User: How does a small helical binder cover a surface where oily side chains sit among both acids and lysines? My target is ATP synthase subunit delta from Dubosiella newyorkensis.

Target sequence: MVNSMQPYASALFDIAKEDGKEKAYLEDLKELKMVWDENPDFVSALAHPKIDRNTKRQWIEAIFKKESDPTVLNFLKVLVDHSLGYRLDDVYRDYLSLYRKDQGIEEVSVESAQPLSDSQIESLMQLLEKKLKKKIELNITVDPSLIAGIRIKAKDRVIDNTIDTRLSSLKERINEK

Starting minibinder: SGDEHIQRIIRRYEELLDAGGHDPDEVIEELRRVWREAQMEDSEPFFEAFLRVADAQLRRRAQ

Here is the predicted structure of the unmutated complex.
């Protein structure tokens, strides 16, 4: 059983750093993930034993050669060779996390009972960036089952009592609007 | 061999892309024509999977 795709994502990220293409590879992976999400029958076909390895590699090449960096395509072929093509979403998530860490960007998860307005999002960004002293990326989800209107977690930090108090104060300010 | 027919579809797709000048509907219709000539019913789901993703990529590039 393969539980983590971190080694694969890390290997690709190391190559990207050597080539100075960390963002370009991220964008290629993002586009491939979108295709994977929209085409589950194609993903299943790439895993199917009735289609030989060379044909699967030719499929990948023909479809994506003009849109993707050759290194990313070769990486995808290696995943498919190991019957791990279905794990591309996990690779993307792990690569994105490595990219954000390398760029000094902290990922902050926000769960809200109601959709946040653009002005609320801007206020939240400014407050969090000032408090965390880092650029941030908000990952916002709407969860109507929340009793409180908003929940905020920073992914790169162990939350302590001081951080929890600050998050409660931030939540109160957002809920006033 | 089912793989030979799928490989022929892939080669035809690459030829149409290299030649240029075809809209996505023209490419898709030509690939369906080549596939019907092959009469490979057992591999139809694999052909349809290829065609669907090829169609999506062609339309994205046409934007």
């Amino acid at each position: 059983m393969v539980n983590s795709m971190q080694p694969y994502a890390s290997a690709l990220f190391d190559i990207a750093k050597e080539d100075g293409k960390e963002k370009a590879y991220l964008e290629d992976l993002k586009e491939l993930k979108m295709v994977w999400d929209e085409n589950p029958d194609f993903v299943s076909a790439l895993a199917h034993p009735k289609i030989d390895r060379n044909t699967k590699r030719q499929w990948i090449e023909a479809i994506f050669k003009k849109e993707s960096d050759p290194t990313v395509l070769n990486f995808l072929k290696v995943l498919v060779d190991h019957s791990l093509g279905y794990r591309l979403d996990d690779v993307y998530r792990d690569y994105l996390s490595l990219y954000r860490k390398d760029q000094g960007i902290e990922e902050v998860s926000v769960e809200s009972a109601q959709p946040l307005s653009d002005s609320q999002i801007e206020s939240l960004m400014q407050l969090l960036e000032k408090k965390l002293k880092k650029k941030i990326e908000l990952n916002i989800t709407v969860d109507p089952s929340l009793i409180a209107g908003i929940r905020i977690k920073a992914k790169d930090r162990v939350i302590d009592n001081t951080i929890d108090t600050r998050l409660s104060s931030l939540k109160e300010r957002i809920n006033e609007k | 061999s089912g793989d030979e027919h799928i490989q022929r579809i892939i080669r035809r797709y690459e030829e149409l892309l290299d030649a240029g000048g075809h809209d996505p509907d023209e490419v898709i219709e030509e690939l369906r024509r080549v596939w019907r000539e092959a009469q490979m019913e057992d591999s139809e789901p694999f052909f349809e999977a290829f065609l669907r993703v090829a169609d999506a990529q062609l339309r994205r590039r046409a934007q």

Model: It has to bury the oily parts while leaving nearby charges with partners or water. Here, binder helices 1 and 3 lie against target helices and their adjoining loops. All the structures and binding changes we discuss are computed predictions, not measurements. Each round makes one or more swaps in the best design so far, called the reference.

User: Would F46Y be considered an affinity-maturing change?

Model: No, it erodes predicted affinity. F46, on binder helix 3, rests against target A45, H48, K50, I51 and W59. Tyrosine adds a hydrogen bond to H48 but loses K50 and W59, suggesting that its hydroxyl is accommodated at the expense of packing. F46 stays.

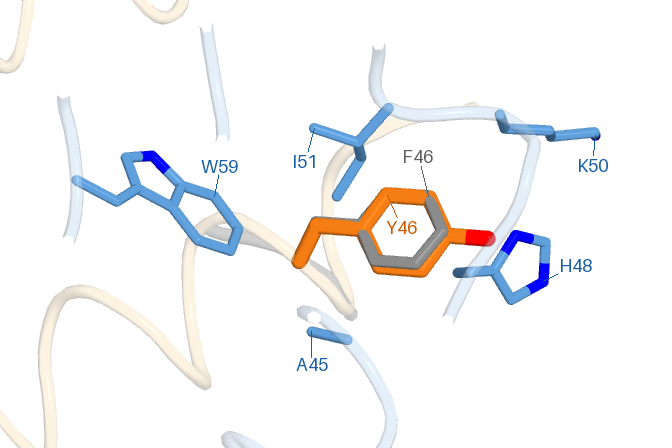
F46Y beside target A45, H48, K50, I51 and W59, with the old side chain gray, the new one orange and target residues blue. Only one of the repeated predictions is pictured each time, with dashes for its possible hydrogen bonds; the text goes by what most predictions agree on, which may be fewer bonds.

User: Would Y13Q with R60E be a gain or a loss for binding?

Model: A large predicted loss, so neither is kept. Binder Y13, on helix 1, covers target A62 and I63, while R60, on helix 3, forms a salt bridge with target E31. The variant cannot be placed reliably. Removing the ring or setting acid against acid could each hurt, but this round cannot separate them.

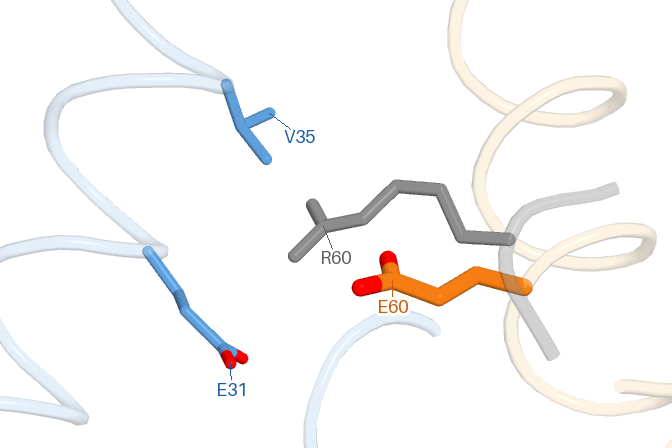
R60E near target E31 and V35, with the variant overlaid on the reference pose.

User: Is binding impaired by D3N?

Model: Not at all; predicted binding is enhanced. D3, early in binder helix 1, hydrogen bonds to the backbone of target D52 but sits near its negative charge. Neutral asparagine keeps that bond, adds others to target T55 and the K50 backbone, and nestles against I51 and D52. Charge relief and the added bonds may both contribute. This becomes the reference.

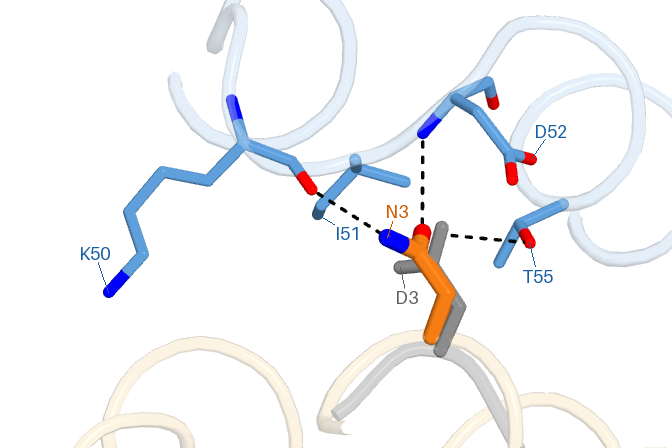
D3N beside target K50, I51, D52 and T55.

User: Where does the A49K variant land relative to the reference?

Model: Far below it in the predictions. A49, on binder helix 3, tucks against target D41 and W59. Lysine might seem a partner for that acid, but no dependable pose emerges. There is probably too little room for a long, charged chain, and alanine stays.

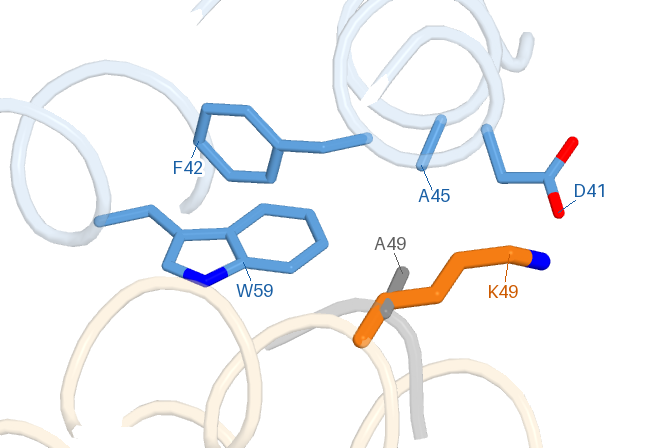
A49K beside target D41, F42, A45 and W59.

User: Does E14Y do anything to binding at all?

Model: Yes, it greatly weakens predicted binding in this reference and is dropped. E14, on binder helix 1, touches target A62 and pairs with K65. Tyrosine removes the charge and adds bulk, but the variant's placement is uncertain, so the contacts cannot establish the cause.

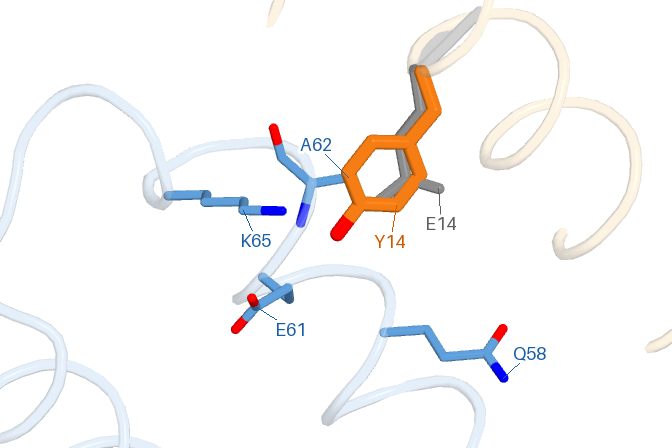
E14Y beside target Q58, E61, A62 and K65.

User: I need a binder at least as good as the reference. Does D42P with V53R clear that bar?

Model: No, it is predicted to fall far short. On binder helix 3, D42 pairs with target K50, and V53 fits against target N39, F42 and I63. The variant has no trustworthy pose. Proline removes a charge and constrains the backbone, while arginine may crowd a largely oily spot. Either could be responsible, and neither carries forward.

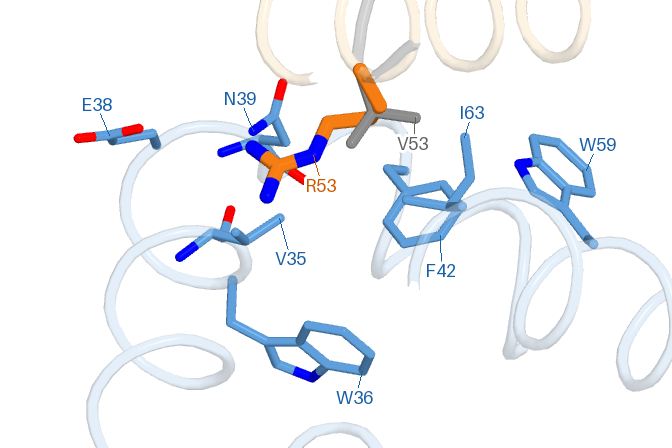
V53R near target V35, N39, F42, W59 and I63, with the variant overlaid on the reference pose.

User: Would F46E count as affinity maturation?

Model: No, modelled affinity erodes. The binder's glutamate gains a salt bridge to target K50 and still touches I51, but gives up the ring's contacts with A45 and H48. As with tyrosine, a new polar bond apparently fails to repay lost packing. The reference stands.

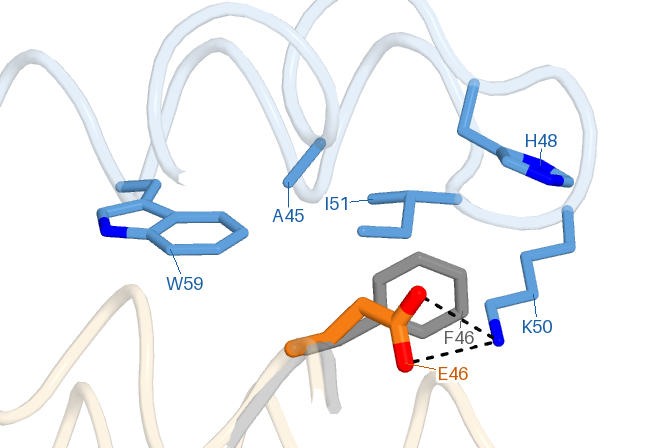
F46E beside target A45, H48, K50, I51 and W59.

User: Would R60K be a gain or a loss?

Model: Neither one, by prediction. Binder R60 reaches target E31 and E38 in this reference, whereas lysine pairs only with E31. A positive charge near E31 seems sufficient. With no advantage to the swap, arginine remains.

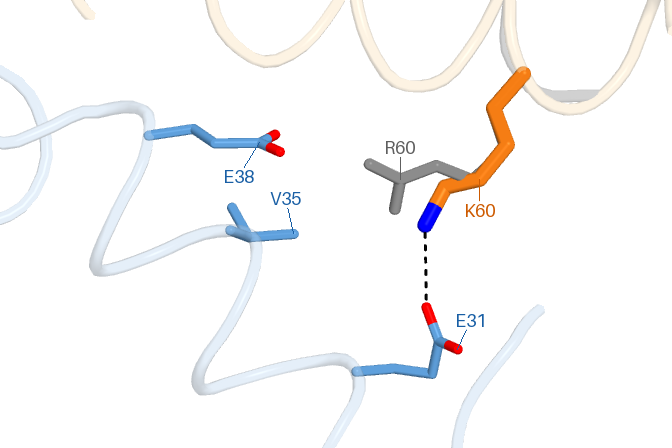
R60K beside target E31, V35 and E38.

User: Is binding impaired by Y13R?

Model: Yes, predicted binding is severely impaired. The binder's tyrosine lies over target A62 and I63, and with arginine the complex has no convincing arrangement. That nonpolar patch probably suits a ring better than a flexible, charged chain. Y13 stays, and this swap shows its sensitivity without any change at R60.

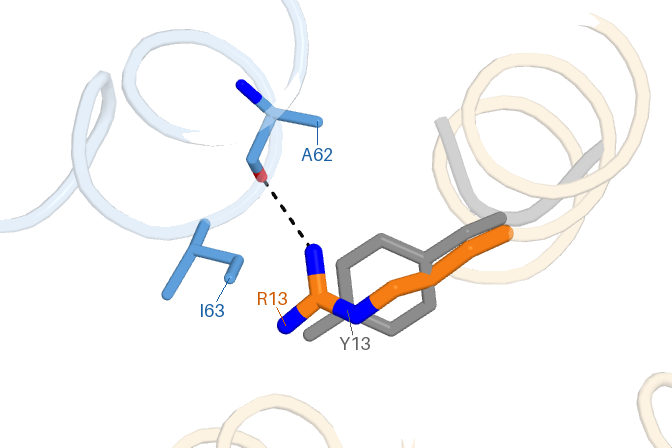
Y13R beside target A62 and I63.

User: Where does E14S with F50K land relative to the reference?

Model: Far below it, as computed, so both are discarded. Binder E14 contacts target A62 and K65, and F50, on helix 3, presses against target W59 and I63. How the variant would sit is unclear. Burying lysine among oily residues is a plausible cost, though the serine's share is unknown.

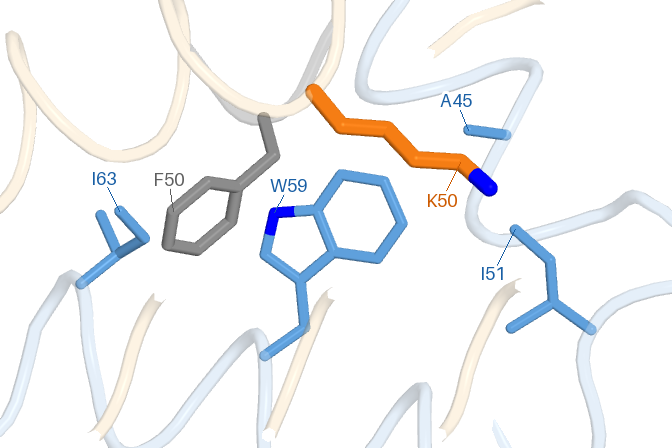
F50K near target A45, I51, W59 and I63, with the variant overlaid on the reference pose.

User: Does L17F do anything to binding?

Model: Yes, it weakens predicted binding. L17, on binder helix 1, only grazes target A62 and K66, while phenylalanine lies more fully against K66. The contacts do not explain the decline. Leucine is retained.

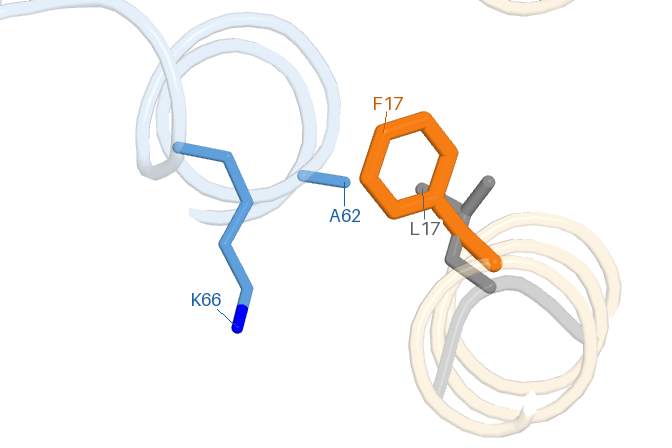
L17F beside target A62 and K66.

User: I need something no worse than the reference. Does F50I qualify?

Model: No, its predicted binding falls far short. Isoleucine keeps target W59 but trades I63 for F42. Other contacts shift too: binder V53 leaves target I63 for V35 and F64, and binder Q7 and F46 lose packing against target T55 and K50, respectively. Oiliness alone seems insufficient, and the flat ring may set how the helices seat. F50 stays.

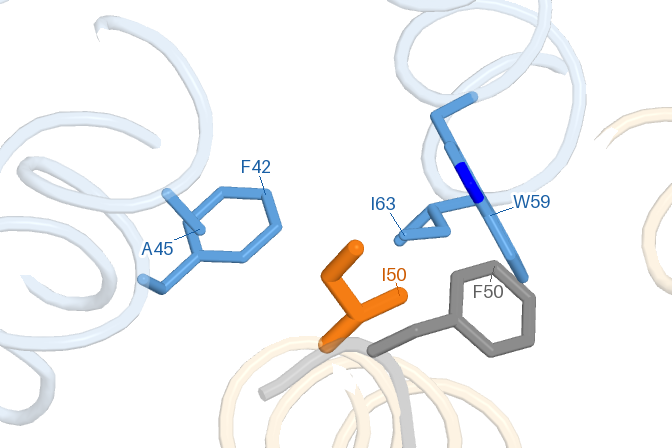
F50I beside target F42, A45, W59 and I63.

User: Would Q57F be an affinity-maturing swap?

Model: No, it sharply erodes predicted affinity. Q57, on binder helix 3, just brushes target V35, I63, F64 and E67. Phenylalanine packs against them all, and binder D18 gains a salt bridge to target K66, but binder R61 loses its hydrogen bond to the target I63 backbone. The ring may disturb the local fit, although the contacts hardly account for so large a drop. Glutamine remains.

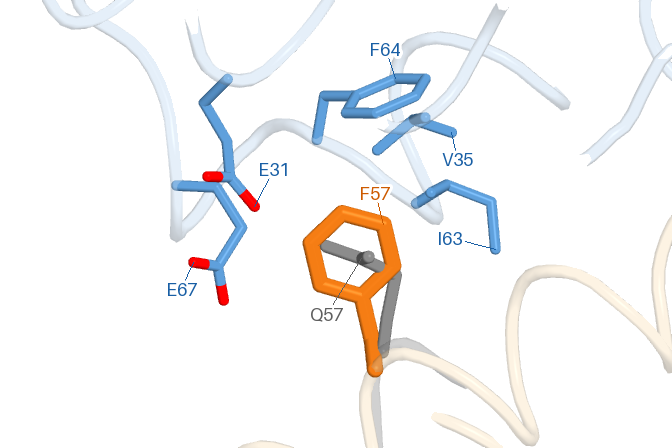
Q57F beside target E31, V35, I63, F64 and E67.

User: Would S43Y be a gain or a loss for binding?

Model: A large predicted gain. S43, near the start of binder helix 3, has no consistent target contact, whereas tyrosine reaches I51 in a target loop. The ring plausibly extends the oily interface without sacrificing an existing serine contact. S43Y joins D3N in the reference.

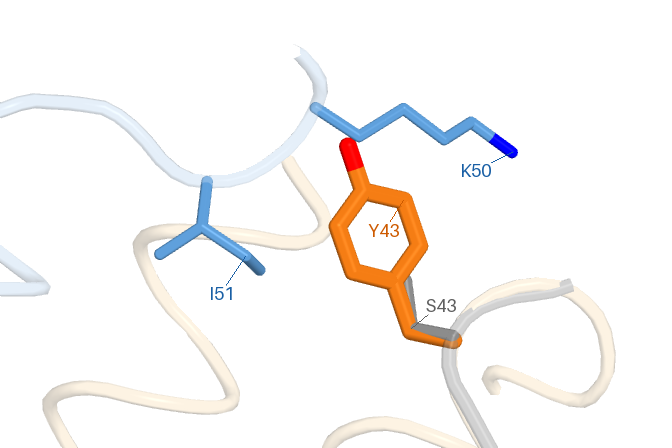
S43Y beside target K50 and I51.

User: Is binding impaired by I6L with I10A?

Model: Not at all; the prediction is enhanced binding. On binder helix 1, I6 touches target T55 in this reference, and I10 touches Q58 and W59. Afterwards, L6 reaches both T55 and W59, while A10 keeps only Q58. Binder E14 gains a salt bridge to target K65 while nearing E61; binder A49 loses target W59, and R60 loses target E38. The helix may settle more comfortably, but neither swap can be credited alone. Both enter the reference.

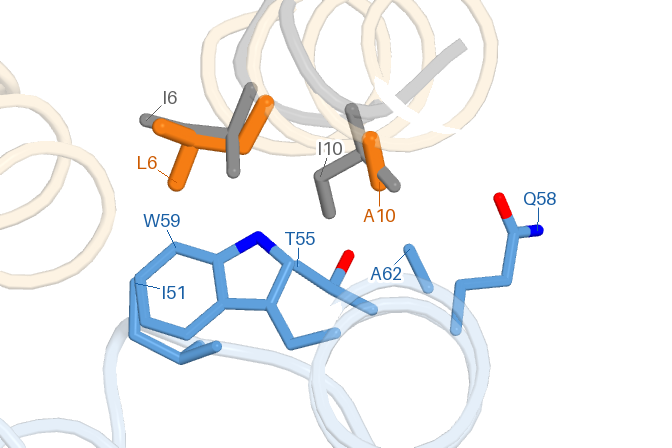
I6L and I10A beside target I51, T55, Q58, W59 and A62.

User: Where does N3D with R11A land relative to the reference?

Model: On par in the predictions. Aspartate at binder position 3 keeps target I51, D52 and T55, but loses the K50 backbone bond and again sets like charges together. Position 11, also on helix 1, only skims target Q58 either way. Binder L6 gains target I51 as Y43 loses it. Asparagine's earlier advantage may depend on its surroundings, or R11A may offset its loss. Neither swap is adopted.

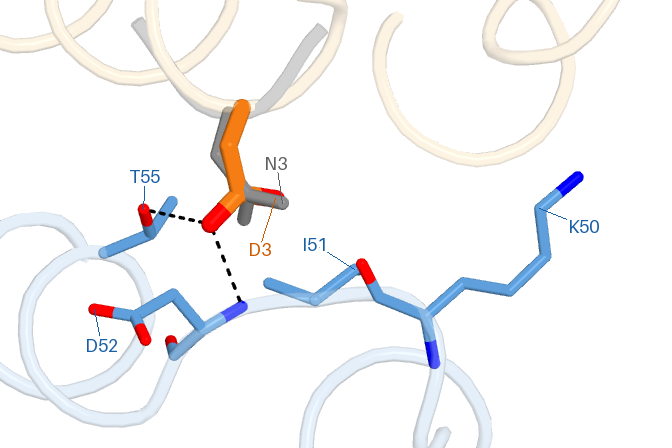
N3D beside target K50, I51, D52 and T55.

User: Does E14D do anything to binding at all?

Model: Not really; it is predicted to be neutral. The binder's shorter acid keeps the salt bridge to target K65, gives up packing against A62 and K65, and no longer sits close to E61. Lost packing and reduced repulsion may roughly cancel. E14 stays.

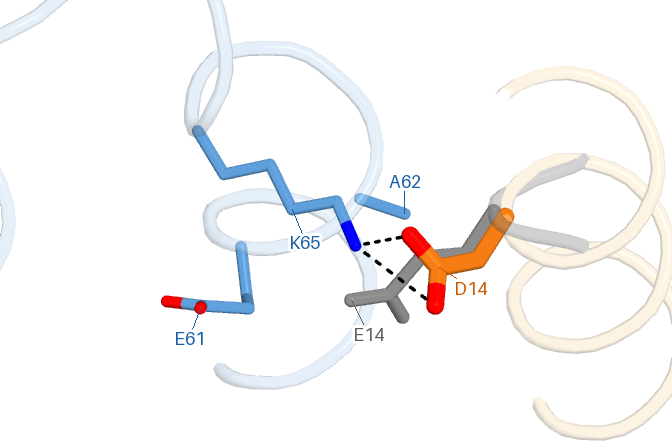
E14D beside target E61, A62 and K65.

User: I need a binder at least as good as the current reference. Does E14Y clear that bar?

Model: Yes, it matches it in predicted binding, without replacing it. Tyrosine gives up the salt bridge and lies along target A62, K65 and K66, while binder D18 and R61 lose bonds to target K65 and I63, respectively. This same swap fares far worse before S43Y, I6L and I10A are present, so its effect appears to depend on the rest of the interface.

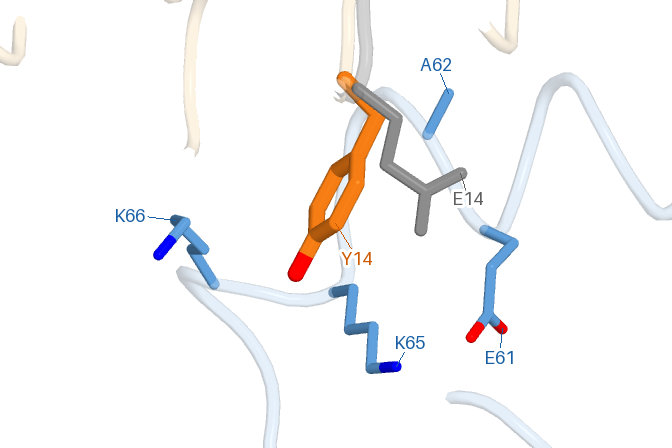
E14Y beside target E61, A62, K65 and K66.

User: Which design ranks highest overall?

Model: The one carrying D3N, I6L, I10A and S43Y. Its predicted binding is far better than the start's, and its interface is modelled with confidence.

Its sequence: SGNEHLQRIARRYEELLDAGGHDPDEVIEELRRVWREAQMEDYEPFFEAFLRVADAQLRRRAQ

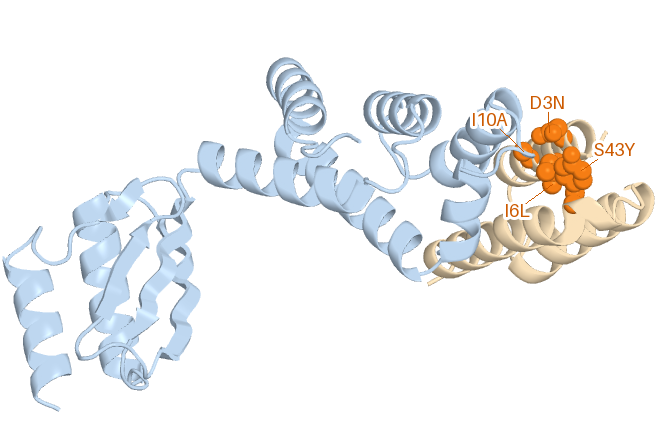
The whole final complex, with the target pale blue, the binder pale orange and side chains that differ from the start as orange spheres.

User: What does this target want from a binder?

Model: The predictions favor aromatic rings over its oily surface: binder F50 on target W59 and I63, F46 between target A45, H48 and I51, Y13 on target A62 and I63, and Y43 on target I51. They also favor a small residue at binder position 49 and the pairing of L6 with A10. Binder V53 belongs to this core, though it is never changed alone.

Around the rim, the favored design has neutral, hydrogen-bonding N3 beside target D52, and positive R52, R60 and R61 facing target D41, E31 and E67. Lysine serves equally at binder position 60, and position 14 accepts aspartate or tyrosine in the final setting.

The predictions argue against putting charges into the core, adding a hydroxyl to F46, trading the F50 ring for isoleucine, or placing phenylalanine at binder position 17 or 57, where added contact comes with weaker predicted binding.